Side-chain swaps in a nanobody designed against a TetR family regulator

The target is a bacterial TetR family transcriptional regulator C-terminal domain-containing protein, with the sequence: MSALNQSRYELTDLALDRYSERFLHYILEALQLPTARQVAAHILFNAADLNTRYPDHTGCLGINGAVAGSDEAEPVRQALIDFRAAGQAQLRERFERAKAEGDLPETAKADALAAFVMALTHGMAVLAKAGFSREMLEAVAEQALSTWPTDRSTLSENSP

The starting binder is a 125-residue nanobody: QVQLQESGGGLVQPGGSLRLSCAASGFVLSGFPTGWFRQAPGKEREFVAASSSNGRRTNYADSVKGRFTISTDNAKNTVYLQMNSLNSGDTAVYYCAAALSFFRSGGREDNYHYWGQGTQVTVSS

The site is helical. Target residues D13, D17, E21 and D82 are acidic, while L16, L24, L28, A79, F83 and A86 offer nonpolar surface. The nanobody meets them mainly through its CDR1 and CDR3 loops. Numbering is sequential along each chain and follows no antibody scheme. All structures and binding effects here are predictions, not measurements. Each variant is built from and compared with the reference, the best design so far.

V28T, in CDR1, is disfavored by the calculation. Valine packs against target Q90 and E93. Threonine keeps the backbone hydrogen bond to Q90 but packs only against E93, suggesting that a hydroxyl serves less well than the methyl it replaces.

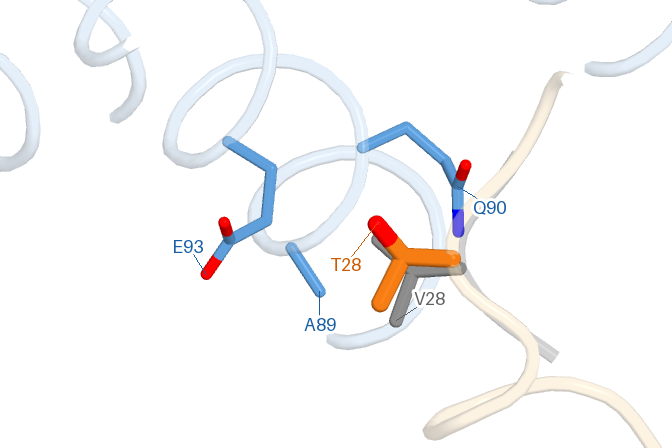
V28T beside target A89, Q90 and E93, with the old side chain gray, the new one orange and target residues blue. In every panel, a dashed line is a polar contact in that particular model; the description keeps to bonds found in a majority of the models.

With L100R, in CDR3, predicted binding is weaker. Arginine still lies against target E21 but trades packing against H25 for a hydrogen bond. Binder F27, F103 and H113 each lose a contact, so the longer, charged side chain may disturb the surrounding fit.

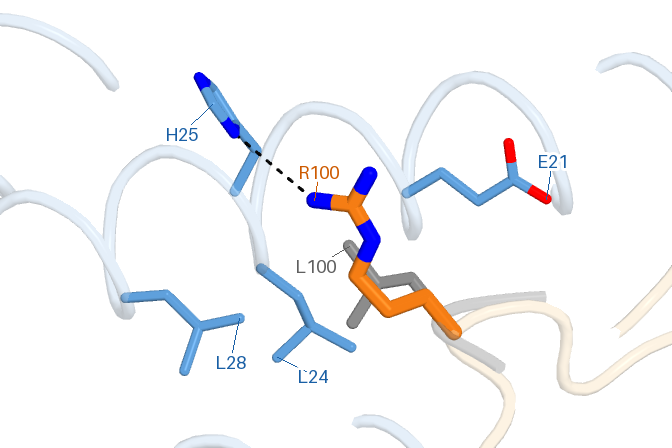
L100R with target E21, L24, H25 and L28.

S101G+F102L+Y114D, all in CDR3, is expected to be a much weaker binder. It removes a serine that hydrogen-bonds to target E21, a ring against L24, D82, F83 and A86, and another against L28. No reliable binding arrangement emerges, and the cost cannot be divided among the swaps.

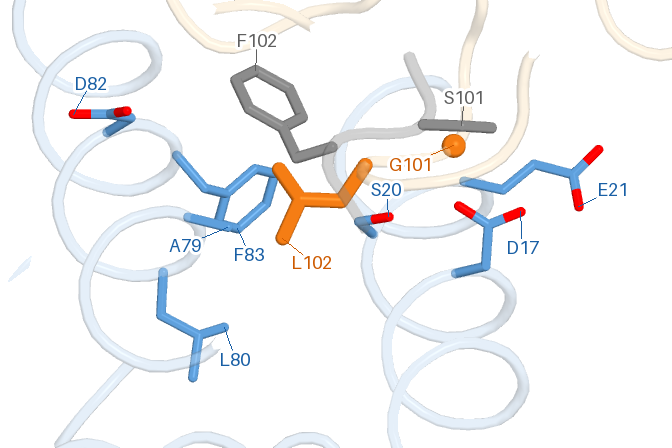
F102L and S101G with target D17, E21, D82 and F83.

S101D+F102L+F103L is strongly disfavored by the calculation. Aspartate puts a negative charge near target E21, where serine made a hydrogen bond. Binder L102 reaches target S20 but gives up L24, D82 and A86, while binder L103 stops packing against target D17 and L80. Repulsion and reduced packing may both contribute.

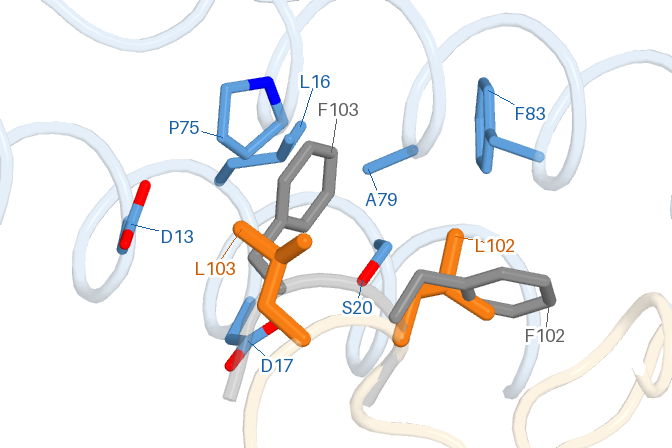
F103L and F102L with target D13, L16, S20, A79 and F83.

For L29I+D110E, predicted binding is stronger. Neither position, in CDR1 and CDR3 respectively, touches the target consistently before or after, so contacts do not explain the gain. Both swaps enter the reference.

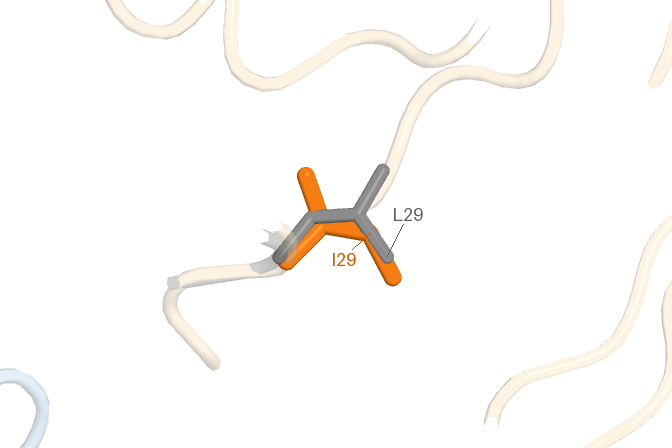
L29I, with no target residue close enough to draw.

F32S+S101H makes predicted binding much weaker. Serine removes the CDR1 ring that spans target L24, L28 and Q90, and histidine adds bulk beside target D17. Either could upset the fit, but the modelled complex is too uncertain to show how.

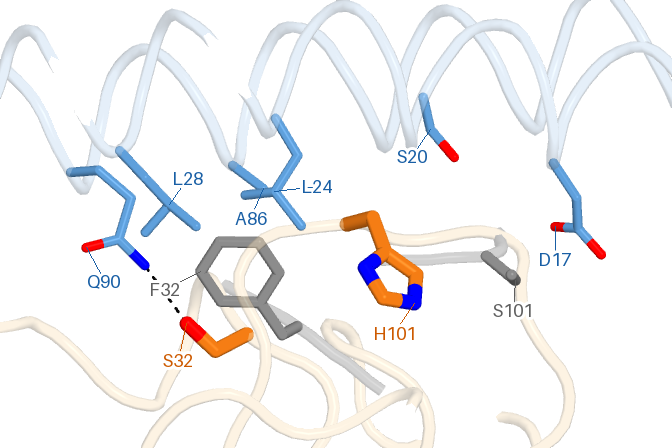
F32S and S101H with target D17, L24, L28 and Q90.

The calculation strongly disfavors V28T+S53W+H113L. In CDR2, tryptophan rests against target D82 and F83, where serine only grazed D82. However, threonine loses target E93, and leucine loses histidine's packing and hydrogen bond with target E21. The nanobody shifts, perhaps to accommodate the large ring, and its V2 and F27 leave target L28.

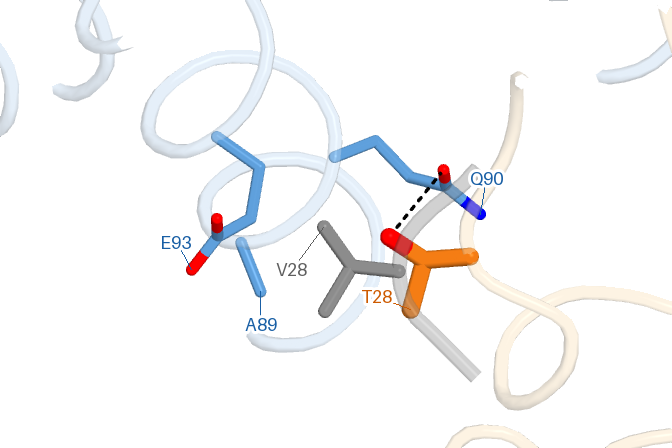
V28T with target A89, Q90 and E93.

F32W+F102I is expected to bind far more weakly. Both original phenylalanines touch target L24. Enlarging one and replacing the other with a shorter, branched side chain may spoil that shared packing, although the variant cannot be placed with confidence.

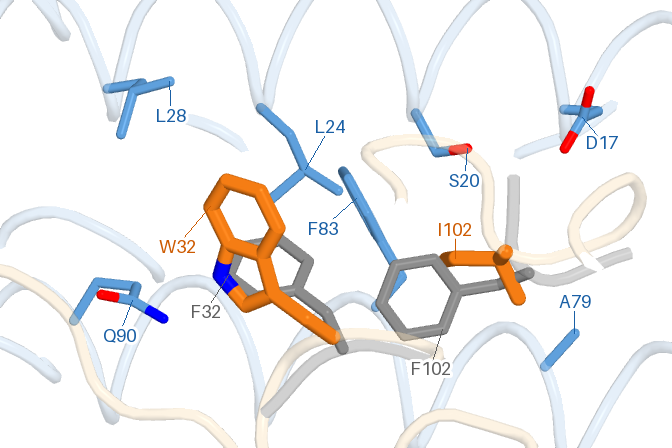
F102I and F32W with target L24, L28, F83 and Q90.

L100F+F102Y is disfavored by the calculation. Phenylalanine keeps leucine's contacts and adds target L28, while tyrosine keeps the partners of the ring it replaces. Binder H113 loses its hydrogen bond to target E21. That loss, or a hydroxyl in largely nonpolar surroundings, may outweigh the added packing.

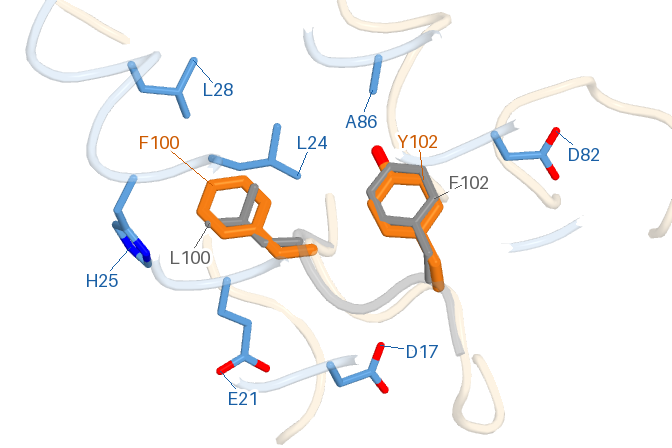
F102Y and L100F with target E21, L24, L28, D82 and A86.

With V28H+R104Y, predicted binding is much weaker. Tyrosine cannot reproduce the CDR3 arginine's salt bridge to target D17, and histidine needs more room than valine beside target Q90 and E93. These remain possible causes, since no dependable structure results.

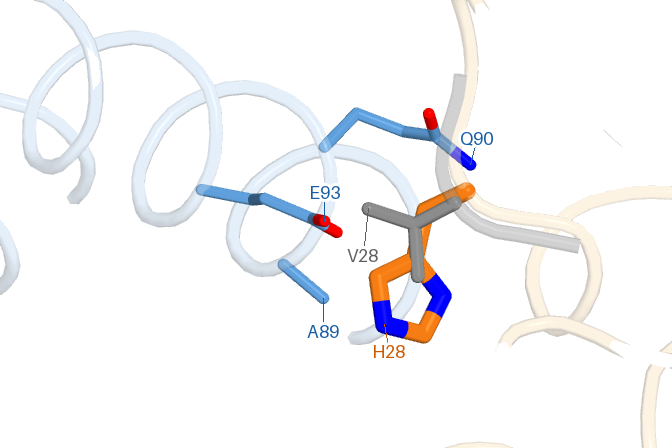
V28H with target A89, Q90 and E93.

L100H+F102I+Y114R is expected to be a far weaker binder. The original side chains together cover target L24, H25, L28 and F83, among others. Greater polarity at two positions and a missing ring at the third may suit that surface poorly, though the new contacts cannot be reliably assigned.

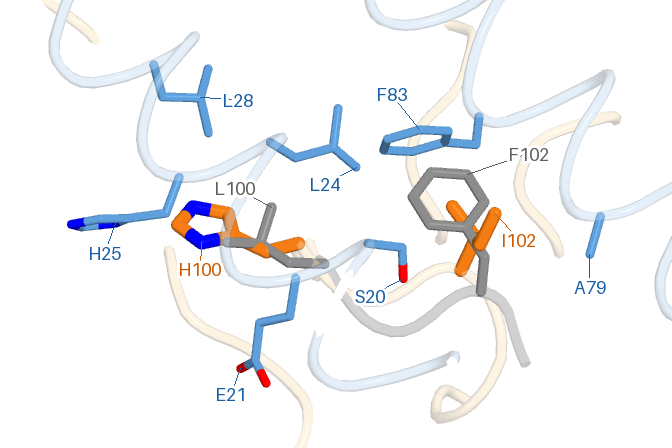
F102I and L100H with target E21, L24, H25 and F83.

G106P leaves predicted binding about the same. Neither residue at this CDR3 position makes lasting contact with the target. Proline restricts the backbone, and nearby hydrogen bonds rearrange: binder S101 gains one, while L100 and R104 each lose one. The reference keeps glycine.

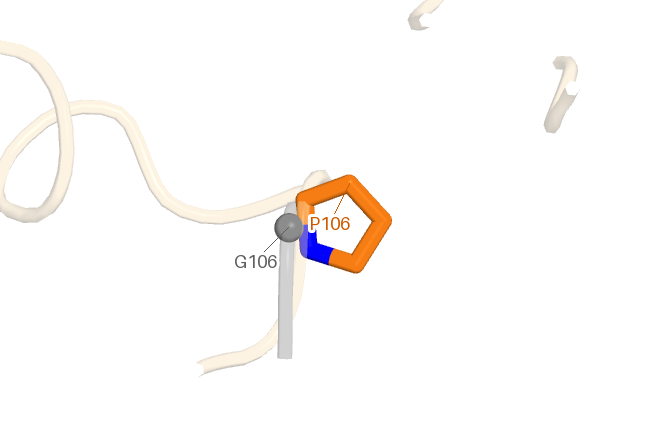
G106P, with no target residue within drawing distance.

A99S is favored by the calculation. It adds a hydroxyl just before the contacting stretch of CDR3, but neither alanine nor serine steadily touches the target, leaving the gain unexplained by contacts. The swap is carried forward.

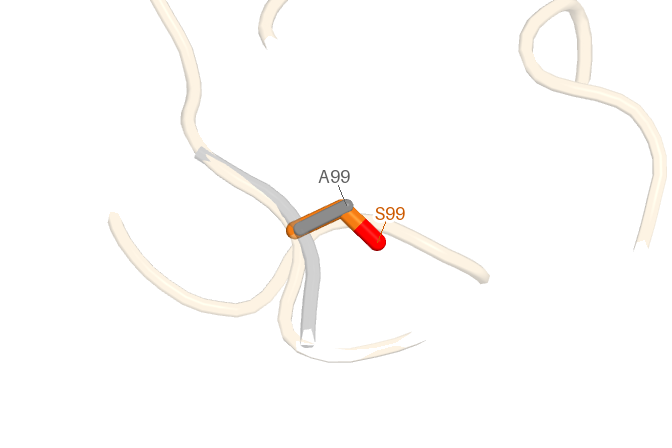
A99S, with no target residue near enough to show.

F32W+F102I, now made in the reference containing S99, again gives much weaker predicted binding. This time the contacts can be read. Tryptophan retains target L28 and Q90 but loses L24. Isoleucine keeps only target L24, losing D82, F83, A86 and the backbone hydrogen bond to D17. The phenylalanine pair appears to span this surface better.

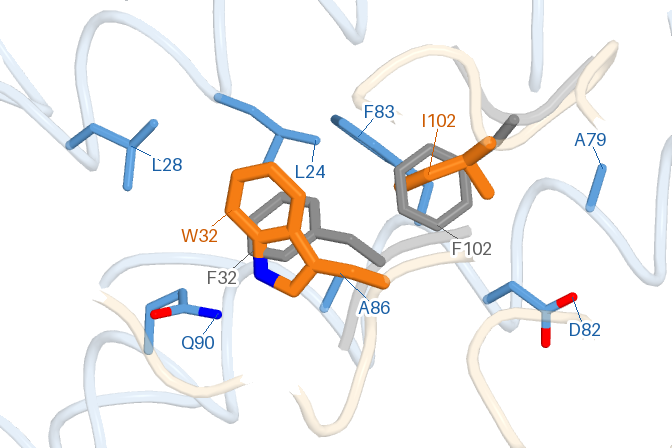
F102I and F32W with target L24, L28, D82, F83, A86 and Q90.

The calculation is essentially indifferent to R104K+H113N. Lysine preserves the salt bridge to target D17, though not arginine's second one to E21, and asparagine hydrogen-bonds to E21 where histidine packed. Retaining a positive charge and a polar partner may be sufficient. Neither swap is kept.

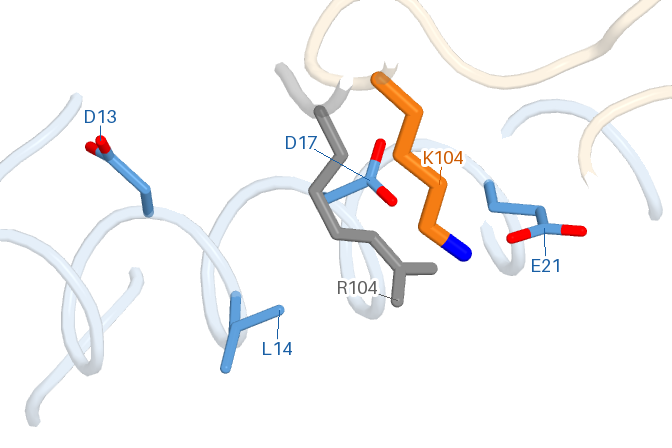
R104K with target D13, L14, D17 and E21.

G31Y+N54K+F103L is expected to be a stronger binder. In CDR1, tyrosine covers target A85, A86 and A89, where glycine scarcely reached A86. In CDR2, lysine has no steady partner, whereas asparagine brushed target Q78 and D82; nearby, binder R56 gains a salt bridge to D82 and binder S53 packs against it. Leucine keeps the backbone hydrogen bond to target D17 and packing with D13, L16 and A79, exchanging packing with D17 and L80 for P75. Covering the alanines is a plausible benefit, but no swap is tested alone. All three enter the reference.

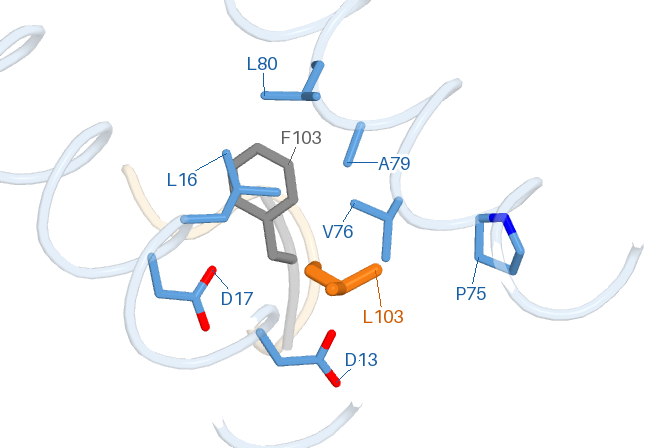
F103L with target D13, L16, D17, P75, A79 and L80.

With Y114I, predicted binding is little changed. Isoleucine only skims target L28, against which tyrosine packed. Binder F32 also loses that contact, but binder L100 gains it, perhaps compensating. The reference retains tyrosine.

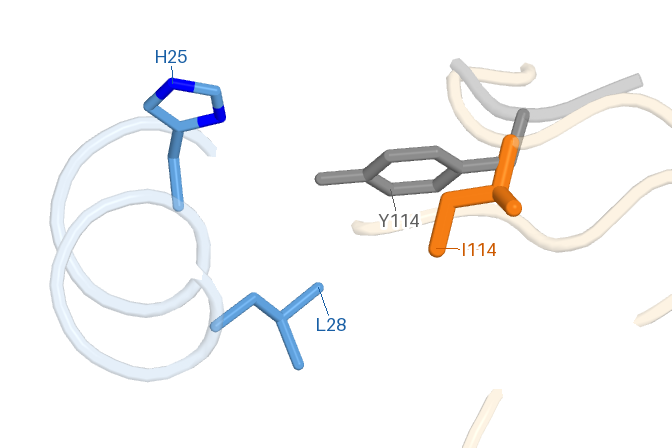
Y114I with target H25 and L28.

The best design is L29I+G31Y+N54K+A99S+F103L+D110E, with a confidently modelled interface and much stronger predicted binding than the start. Its sequence is: QVQLQESGGGLVQPGGSLRLSCAASGFVISYFPTGWFRQAPGKEREFVAASSSKGRRTNYADSVKGRFTISTDNAKNTVYLQMNSLNSGDTAVYYCAASLSFLRSGGREENYHYWGQGTQVTVSS

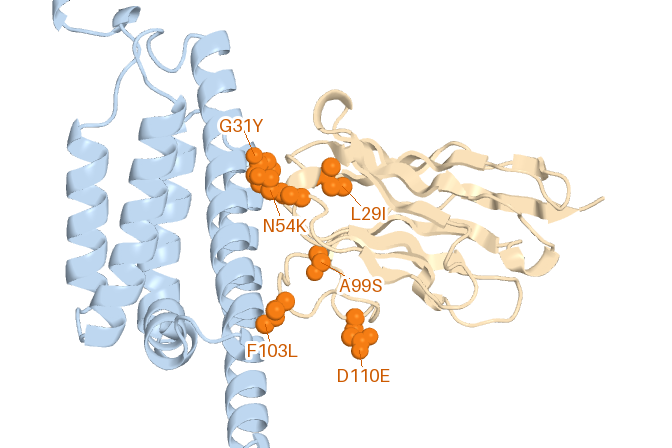
The final complex, with the target pale blue, the binder pale orange and side chains that differ from the start as orange spheres.

The predictions favor a nonpolar core in which binder F32, L100 and F102 cover target L24, L28, F83 and A86. Every variant replacing one of these is disfavored, although only position 100 is changed alone. Valine is preferred to threonine at binder position 28. Position 103 can hold phenylalanine or, in the final combination, leucine, and position 114 accepts tyrosine or isoleucine.

Around that core, the predictions favor partners for the target's acids: arginine or lysine at binder position 104 for D17, a hydrogen-bonding side chain at 113 for E21, and binder R56 for D82, with a small, neutral serine at 101. Binder Y31 over the target's alanines belongs to a favored combination, and A99S and L29I+D110E show that predicted gains can arise without direct contact. The calculations argue against arginine at binder position 100 and, less directly because the swaps come in groups, against negative charge at 101, great bulk at 53, loss of the charge at 104 and replacement of either core phenylalanine.